The site on this target, a DUF1257 domain-containing protein from Chitinophaga, posed a problem of mixed chemistry. A helix and the loop leading into it presented several carboxylates and an arginine, with aromatic rings on either side. Burying such charges costs them their water, so an antibody has to supply polar partners while also covering the nonpolar surface nearby.

Target sequence: MSVRFDIRPLITLGETQWNESVQKKEAFSIQTNMKSEGLIRNTLTKLYKAKINGKGNVFETVIYGCQLVFQMNGSGFYEVQYFYDVESGDVRALVDDIQAEYKGMVQDYVYNTIKAKAEEKGLVLEQEAVQKNQSIVLTFNLNG

Starting antibody Fv: VH: EVQLVESGGGLVQPGGSLRLSCAASGFDFEYRSIHWVRQAPGKGLEWVAAILPVYGRAYYADSVKGRFTISADTSKNTAYLQMNSLRAEDTAVYYCSRLSNNEEGNVWGQGTLVTVSS VL: DIQMTQSPSSLSASVGDRVTITCRASQDINIFLAWYQQKPGKAPKLLIYSATNLRSGVPSRFSGSRSGTDFTLTISSLQPEDFATYYCQQYDYYPYTFGQGTKVEIK

Folding the sequences together gives this model.
């Protein structure tokens, strides 16, 4: 007898709070699907060893000369704001890399959480597989 | 003054290779993207490739992906376009350029002609 | 990839005419649209950046506008030196893309 869990990269929930100091400069915005400040910080540190200033609904960093401001929006996702002195294509490329790593971190978090809870409940891992869509399928044996 | 100067164009046979250079001066080369744009005789402009030297990651038009490689040498303030497996449709004037979000950053070189012909 | 659909491909007009050239982006590119003028044998020259901003030194008869993904270059009173080919270009997403161009001929 086996039980399956499908782990997919991402889905986020959150809240929005504006920081008025960020609106002093002409800014452009890229929408993202990132909700977890902690995972974003881990992503930036892993990829770029980034120095991050601020916390919560607004924080910022400089990556390869591009100032990036992460700001929680009205739908509960972080936007990445940038300014006129950087190329939009370069910023979008950085954000794509950040989101890809972030999604991997979300998947790893859920994967480890499910394995820990399954062990706590006496389930035994039977199979682990990566699907075409990059989801991870864990199959557990029920004892008895 | 901001200046970009292309070199390395010439006549090459189909299937051959050529390396273009873009010598840059007057700006912080490491932190500004360099682009290659080409124009076939009597045709419109086509974006080819870009690199941000400090980042090192390159982006390509589908028409050249897998055949062309853009690179940058920050010690020489020079970007390169290595063109392999050349085809007749690659015949064009090749410009290097700073395509930017503001007027001050937009600078083009004079262009260098690449002719791919038997 | 973002396609830039530019129209018309060519036009003829008289000195003093109002000329309008349009570009449509296949998806939202915000304001990241440039207009270039190119004369034979020369590199393109930037006229308009950020959809509506006139580059310093460009005559005020040139203007740009945006409505969603539709962008327009207008020459309010065509002059003999405006004979050229005009291109729009999006610079929001890699790969960057140009419209196919509009050749403006003076009657």
């Amino acid at each position: 007898m086996s039980v399956r869990f499908d782990i997919r990269p991402l889905i986020t929930l959150g809240e929005t709070q504006w920081n008025e100091s960020v609106q002093k400069k002409e800014a452009f915005s890229i929408q993202t699907n990132m909700k977890s400040e902690g995972l974003i910080r881990n992503t930036l540190t892993k990829l770029y060893k980034a120095k991050i200033n601020g916390k919560g609904n607004v924080f910022e960093t400089v990556i390869y000369g591009c100032q990036l401001v992460f700001q929680m929006n009205g739908s509960g996702f972080y936007e990445v704001q940038y300014f006129y002195d950087v190329e939009s294509g370069d910023v979008r490329a950085l954000v794509d890399d950040i989101q890809a790593e972030y999604k991997g971190m979300v998947q790893d978090y859920v994967y480890n959480t499910i394995k820990a809870k399954a062990e706590e409940k006496g389930l035994v891992l039977e199979q682990e597989a990566v699907q075409k869509n990059q989801s991870i399928v864990l199959t557990f044996n029920l004892n008895g | 003054e901001v200046q970009l100067v292309e070199s390395g164009g010439g006549l090459v046979q189909p299937g051959g290779s050529l390396r273009l250079s873009c010598a840059a001066s007057g700006f912080d080369f490491e932190y500004r993207s360099i682009h290659w744009v080409r124009q076939a005789p009597g045709k419109g402009l086509e974006w080819v490739a870009a690199i941000l030297p400090v980042y090192g990651r390159a982006y390509y038009a589908d028409s050249v992906k897998g055949r062309f490689t853009i690179s940058a040498d920050t010690s020489k303030n020079t970007a390169y376009l290595q063109m392999n497996s050349l085809r007749a449709e690659d015949t064009a004037v090749y410009y290097c350029s700073r395509l930017s979000n503001n007027e001050e950053g937009n600078v083009w070189g004079q262009g260098t002609l690449v002719t791919v012909s038997s | 990839d973002i396609q830039m659909t530019q129209s018309p491909s060519s036009l003829s007009a008289s000195v003093g005419d109002r000329v309008t050239i349009t570009c449509r982006a296949s998806q939202d590119i915000n304001i990241f649209l440039a207009w270039y003028q190119q004369k034979p044998g020369k590199a393109p020259k930037l006229l308009i950046y950020s959809a509506t901003n006139l580059r310093s030194g460009v005559p005020s008869r040139f203007s740009g506008s945006r409505s969603g993904t539709d962008f327009t270059l207008t020459i309010s009173s065509l002059q003999p030196e405006d004979f050229a080919t005009y291109y729009c270009q999006q610079y929001d997403y890699y790969p960057y893309t140009f419209g196919q161009g509009t050749k403006v001929e003076i009657k």

Numbering runs sequentially along each chain; antibody residues are marked heavy or light, and the rest belong to the target. All structures and changes in binding were computed, and none was checked by measurement. Each design was compared with the template, the best design up to that point.

## Design 1: heavy 55, light 32 and 94

This design put asparagine in place of heavy Tyr55, asparagine in place of light Phe32 and glutamine in place of light Tyr94. Heavy Tyr55 had rested on Tyr64 and Leu94 and hydrogen-bonded to Asp97, while light Phe32 lay against Phe28 and Ser88. Light Tyr94 had covered Gly89 and Asp90 and hydrogen-bonded to Glu87 and Asp90.

The way I see it, the combination was a large loss for predicted binding, and the starting design remained the template. No reliable complex emerged. Amides can still hydrogen-bond, but probably could not replace the reach and surface of the rings.

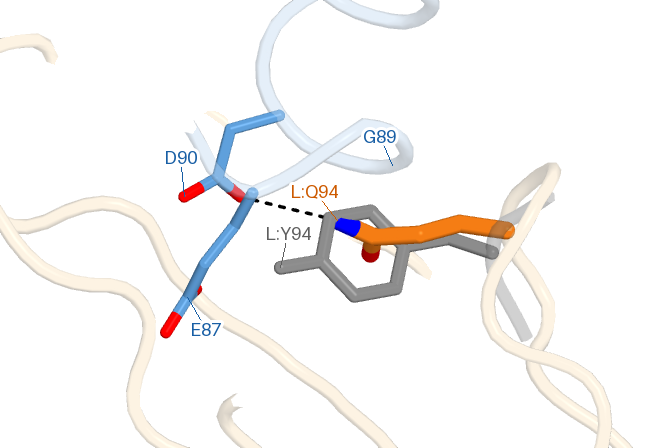
Glutamine in place of light Tyr94, with the old side chain gray, the new one orange, and target Glu87, Gly89 and Asp90 blue. These views use one predicted model apiece and draw its polar contacts as dashes; some don't hold up in repeat predictions, and the text doesn't count them.

## Design 2: heavy 55, light 91

Here arginine went in place of heavy Tyr55, the partner of Tyr64, Leu94 and Asp97. Leucine went in place of light Tyr91, which had only grazed Ser88 and Gly89.

The pair was worth a look, because it improved predicted binding, and both mutations entered the template. Heavy Arg55 lay along Tyr64, Ala93 and Leu94, hydrogen-bonded to the Ala93 backbone and formed a salt bridge with Asp97. Light Leu91 stayed peripheral. Elsewhere, light Asp92 gained a main-chain hydrogen bond with Gly89, and heavy Asn101 lost its bond to the Val86 backbone. Arginine plausibly suited this spot by offering a greasy stem and a charged tip, although the two mutations were not tested separately.

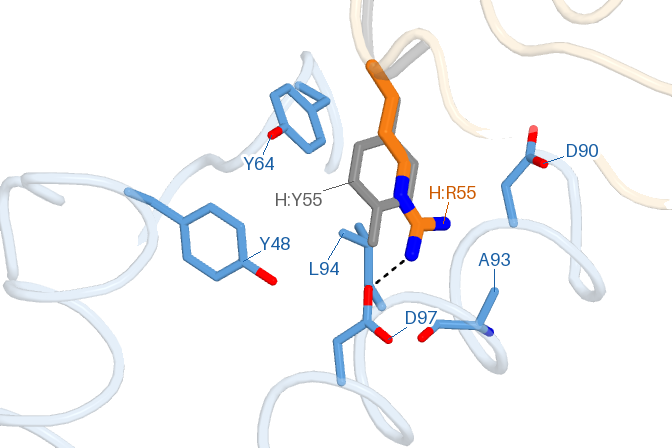
Arginine in place of heavy Tyr55, with target Tyr48, Tyr64, Asp90, Ala93, Leu94 and Asp97.

## Design 3: heavy 99

The mutation was valine in place of heavy Leu99, a CDR-H3 residue that just brushed Glu87.

Carrying valine, the binder was predicted to attach about as firmly as before, and the template was unchanged. Valine brushed Glu87 too. Presumably neither hydrocarbon had much to offer a carboxylate at the limit of its reach.

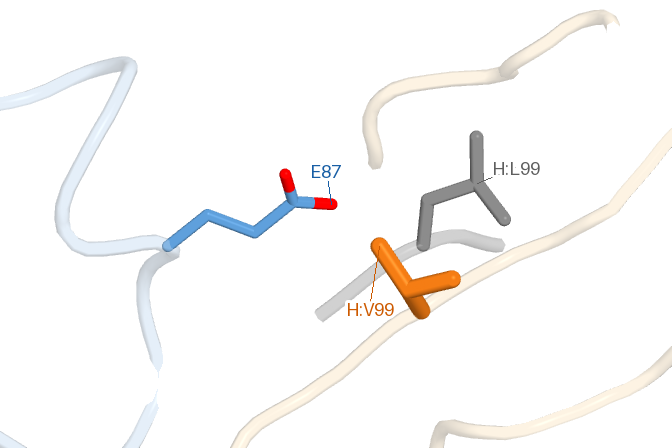
Valine in place of heavy Leu99, beside target Glu87.

## Design 4: heavy 101

Next came proline in place of heavy Asn101, which by now made only glancing contact with Tyr84, Glu87 and Ser88.

For the proline variant, the computed strength of binding grew, and it became the template. Heavy Pro101 sat against Tyr84 and hydrogen-bonded to it through its backbone. Proline rings pair well with aromatic faces, and the restricted backbone may also have steadied CDR-H3.

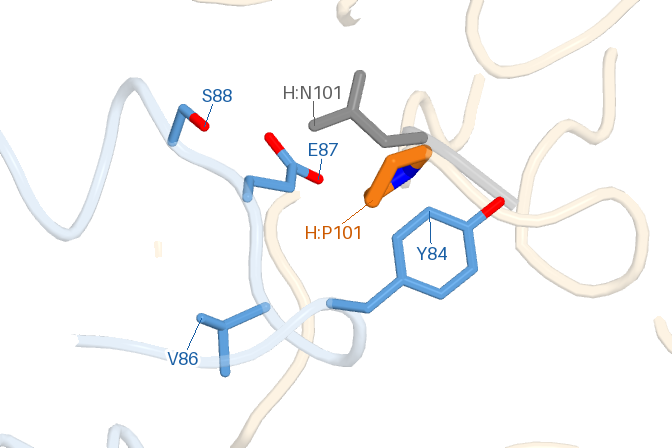
Proline in place of heavy Asn101, with target Tyr84, Val86, Glu87 and Ser88.

## Design 5: heavy 54

This design had isoleucine in place of heavy Val54, which leaned on Tyr64.

As I read it, the mutation was a non-event for predicted binding, and the template kept valine. Isoleucine made the same contact, so the extra carbon apparently added little.

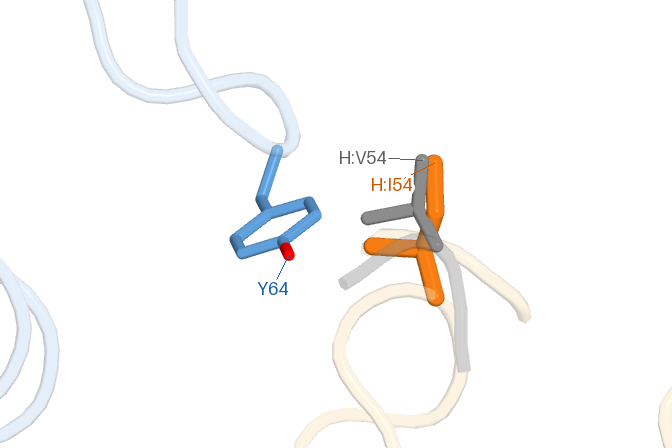
Isoleucine in place of heavy Val54, beside target Tyr64.

## Design 6: heavy 59 and 101, light 32

The mutations were asparagine in place of heavy Tyr59, glycine in place of heavy Pro101 and tyrosine in place of light Phe32. The old residues had covered, respectively, Ala93, Tyr84, and Phe28 with Ser88.

The set deserved a look, because it severely impaired predicted binding, and it was dropped. The complex could not be modelled with confidence. Glycine may have loosened the loop, asparagine may have uncovered Ala93, or the added hydroxyl may not have fitted; I could not tell these apart.

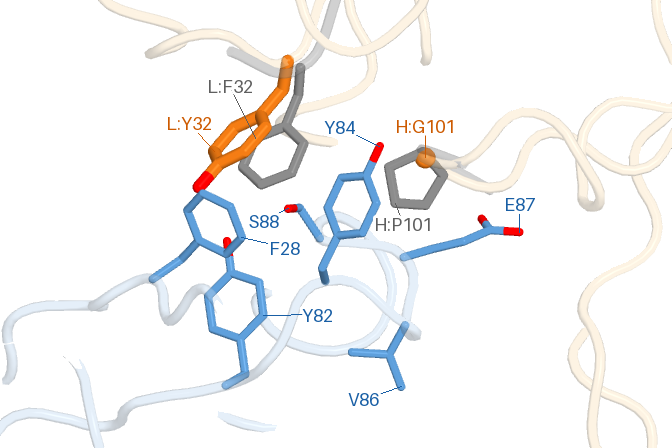
Tyrosine in place of light Phe32 and glycine in place of heavy Pro101, laid onto the earlier pose with target Phe28, Tyr82, Tyr84, Val86, Glu87 and Ser88.

## Design 7: heavy 101, light 94

Methionine went in place of heavy Pro101, against Tyr84, and leucine in place of light Tyr94, the hydrogen-bonding partner of Glu87 and Asp90.

With these mutations, the binder was expected to attach far less firmly, and neither was kept. There was no dependable structure to inspect. Leucine has no hydroxyl for the carboxylates and methionine lacks proline's rigidity, so either could have contributed.

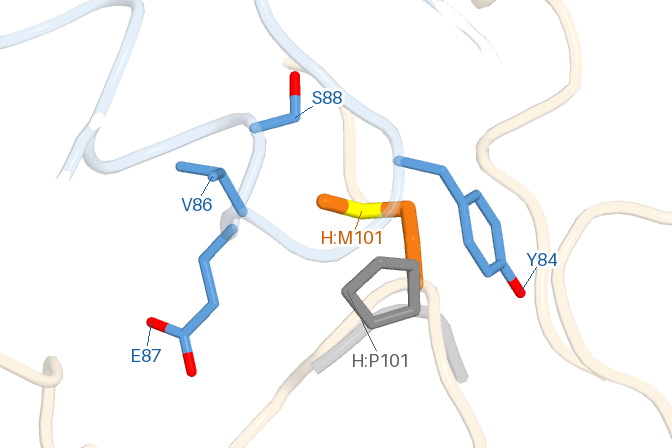
Methionine in place of heavy Pro101, with target Tyr84, Val86, Glu87 and Ser88.

## Design 8: heavy 99, light 94 and 96

This design combined arginine in place of heavy Leu99, asparagine in place of light Tyr94 and isoleucine in place of light Tyr96. The leucine had been marginal, whereas both tyrosines had hydrogen-bonded to Glu87 and lain against Gly89. Light Tyr96 had also bonded to that glycine's backbone.

For this variant, predicted binding strength shrank sharply, and the template stood. Its placement on the target was uncertain. Glycine leaves the main chain exposed for rings to approach, and I suspect the shorter replacements gave up that fit along with the hydroxyls. A new positive charge near Glu87 did not rescue the combination.

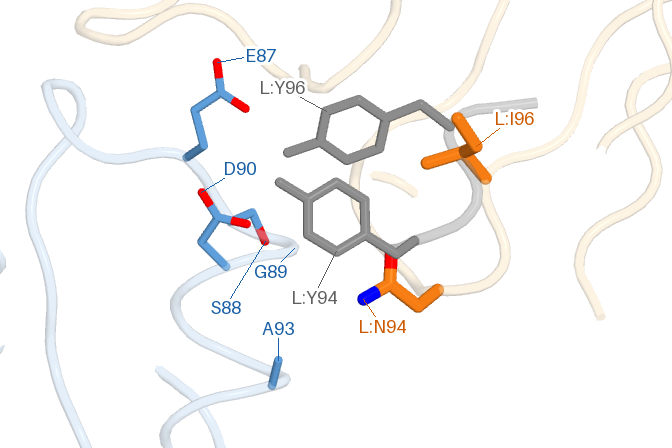
Asparagine in place of light Tyr94 and isoleucine in place of light Tyr96, with target Glu87, Ser88, Gly89, Asp90 and Ala93.

## Design 9: heavy 55

The sole mutation was leucine in place of heavy Arg55, which in the template lay on Tyr64 and Ala93 and paired with Asp97.

To my eye, this was a large loss for modelled binding, so arginine stayed. Leucine retained only the Tyr64 contact, and the antibody shifted on the target. Tyrosine and arginine had both reached Asp97 with a polar tip, which suggested that hydrophobic contact alone was insufficient here.

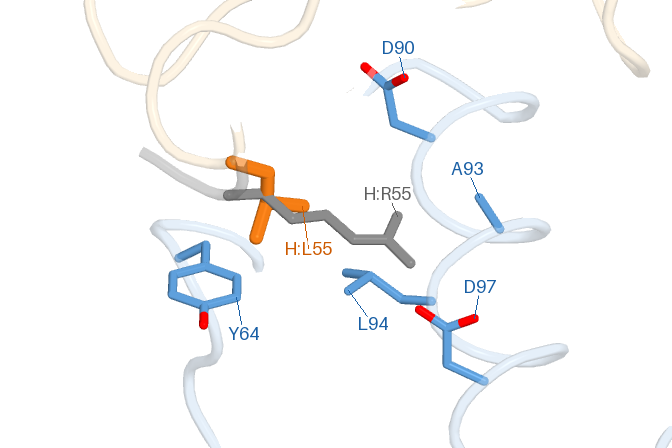
Leucine in place of heavy Arg55, with target Tyr64, Asp90, Ala93, Leu94 and Asp97.

## Design 10: heavy 35, light 49 and 92

Aspartate went in place of heavy His35, phenylalanine in place of light Tyr49 and lysine in place of light Asp92. The histidine had hydrogen-bonded to Glu87, and the framework tyrosine had skimmed Tyr84. Light Asp92 had bonded to Ser88 and the Gly89 backbone and formed a salt bridge with Arg92.

These mutations merited attention because they greatly weakened predicted binding, and none was retained. No trustworthy arrangement was found. Repulsion seemed the likeliest cause, since an acid would now face Glu87 and a base would face Arg92.

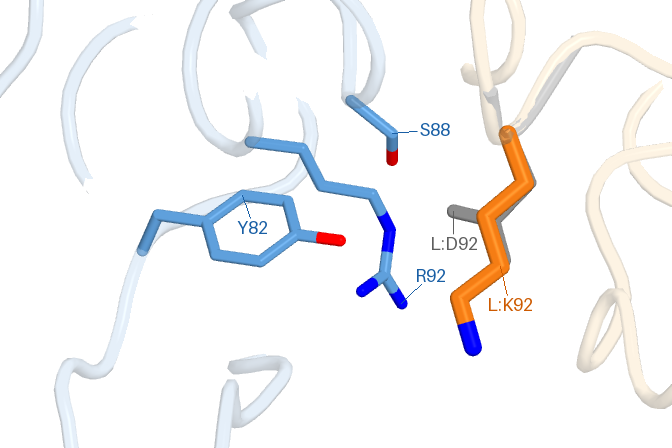
Lysine in place of light Asp92, laid onto the earlier pose with target Tyr82, Ser88 and Arg92.

## Design 11: heavy 52

Here phenylalanine stood in place of heavy Leu52, which had lightly touched Tyr64 and Asp90.

Carrying phenylalanine, the binder was predicted to hold on much less firmly, and leucine was kept. The ring pressed on Asp90, and Glu87 traded its hydrogen bond with heavy His35 for a salt bridge with heavy Arg98 and a bond with heavy Ser100. Heavy Tyr31 left Gly65, and light Asp92 lost its backbone bond with Gly89. The extra bulk probably disturbed the surrounding fit more than the new contacts could repay.

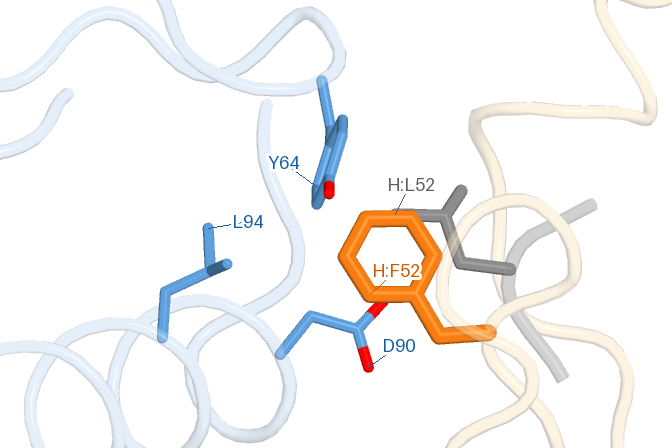
Phenylalanine in place of heavy Leu52, with target Tyr64, Asp90 and Leu94.

## Design 12: heavy 55, light 50 and 96

The mutations were glutamate in place of heavy Arg55, lysine in place of light Ser50 and phenylalanine in place of light Tyr96. The arginine had paired with Asp97, the serine had nestled against Tyr84 with a hydrogen bond, and the tyrosine had bonded to Glu87 and Gly89.

For this combination, the expected strength of binding fell steeply, leaving the template as it was. The docking was too uncertain to interpret. Glutamate could have repelled Asp97, lysine could have crowded Tyr84, and phenylalanine lacked the hydroxyl for Glu87.

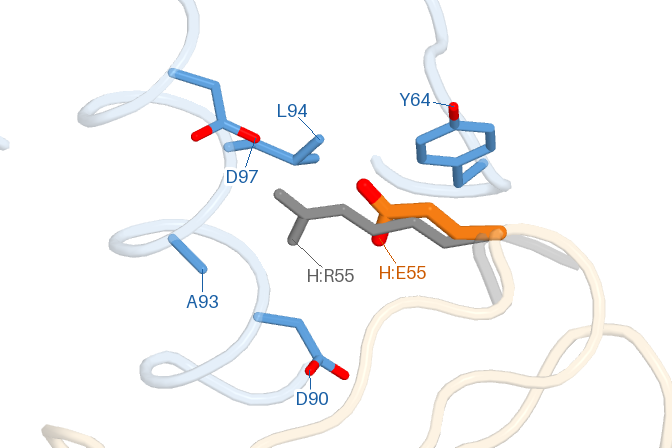
Glutamate in place of heavy Arg55, laid onto the earlier pose with target Tyr64, Asp90, Ala93, Leu94 and Asp97.

## Design 13: heavy 52 and 54

Alanine went in place of heavy Leu52, at the fringe of Tyr64 and Asp90, and leucine in place of heavy Val54, against Tyr64.

The way I see it, the pair was a plain loss for predicted binding, and it was set aside. Heavy Leu54 still met Tyr64, but heavy Ala52 made no lasting contact. Heavy Arg55 gave up Ala93 and its Asp97 salt bridge, bonding to the Asp90 backbone instead. These neighbors may therefore have helped to aim the arginine.

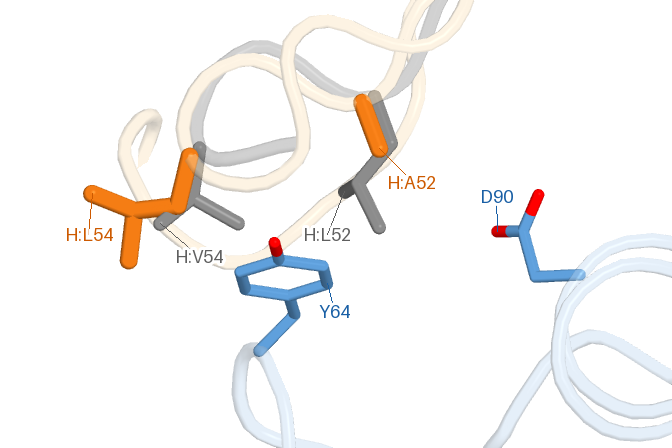
Leucine in place of heavy Val54 and alanine in place of heavy Leu52, with target Tyr64 and Asp90.

## Design 14: heavy 54, 57 and 58

This design put isoleucine in place of heavy Val54, lysine in place of heavy Arg57 and glycine in place of heavy Ala58. The valine had touched Tyr64, the arginine had formed a salt bridge with Asp97, and the alanine had no stable partner on the target.

The trio was worth a look, because it improved predicted binding, and it became the template. Isoleucine and lysine kept their predecessors' contacts, glycine made no steady contact, and heavy Leu52 settled onto Asp90. Isoleucine alone had been neutral, so the gain probably involved the other mutations, perhaps through a small adjustment of CDR-H2. The contacts did not fully explain it.

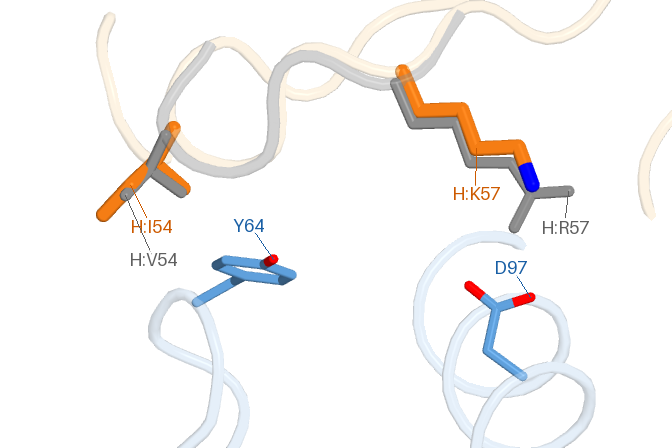
Isoleucine in place of heavy Val54 and lysine in place of heavy Arg57, with target Tyr64 and Asp97.

## What the predictions favored

Design 14 was the best overall, with a confidently modelled interface and far better predicted binding than the start. Its mutations were heavy Ile54, Arg55, Lys57, Gly58 and Pro101, and light Leu91.

Final sequence: VH: EVQLVESGGGLVQPGGSLRLSCAASGFDFEYRSIHWVRQAPGKGLEWVAAILPIRGKGYYADSVKGRFTISADTSKNTAYLQMNSLRAEDTAVYYCSRLSPNEEGNVWGQGTLVTVSS VL: DIQMTQSPSSLSASVGDRVTITCRASQDINIFLAWYQQKPGKAPKLLIYSATNLRSGVPSRFSGSRSGTDFTLTISSLQPEDFATYYCQQLDYYPYTFGQGTKVEIK

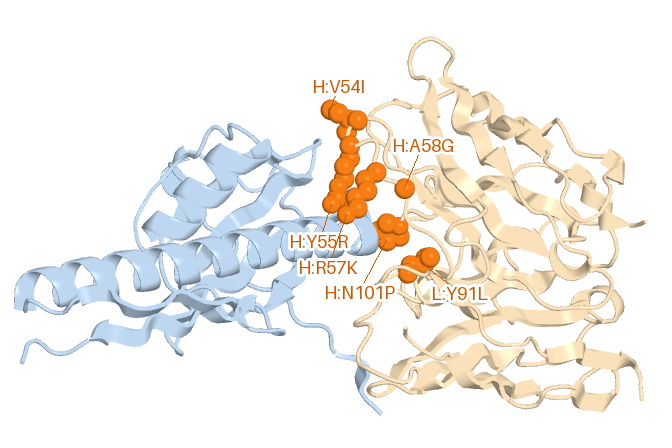
The whole final complex, with the target pale blue, the binder pale orange and side chains that differ from the start as orange spheres.

The predictions favored positive charge toward Asp97, from heavy Lys57 and a heavy Arg55 long enough to cover Tyr64 and Ala93 as well. They favored a medium aliphatic residue at heavy 52, valine or isoleucine at heavy 54, and proline at heavy 101 against Tyr84. Heavy 99 accepted leucine or valine.

Around the start of the helix, the preferred designs kept heavy His35 and light Tyr94 and Tyr96 as partners for Glu87, light Asp92 opposite Arg92, and light Phe32 against Phe28. These positions were only changed alongside others, so their individual importance remained an inference.

The clearest things to avoid were a short, purely hydrophobic side chain at heavy 55 and an aromatic ring at heavy 52. Combinations that set like charges face to face, or stripped rings and hydroxyls from the CDR-L3 tyrosines at light 94 and 96, were also strongly disfavored.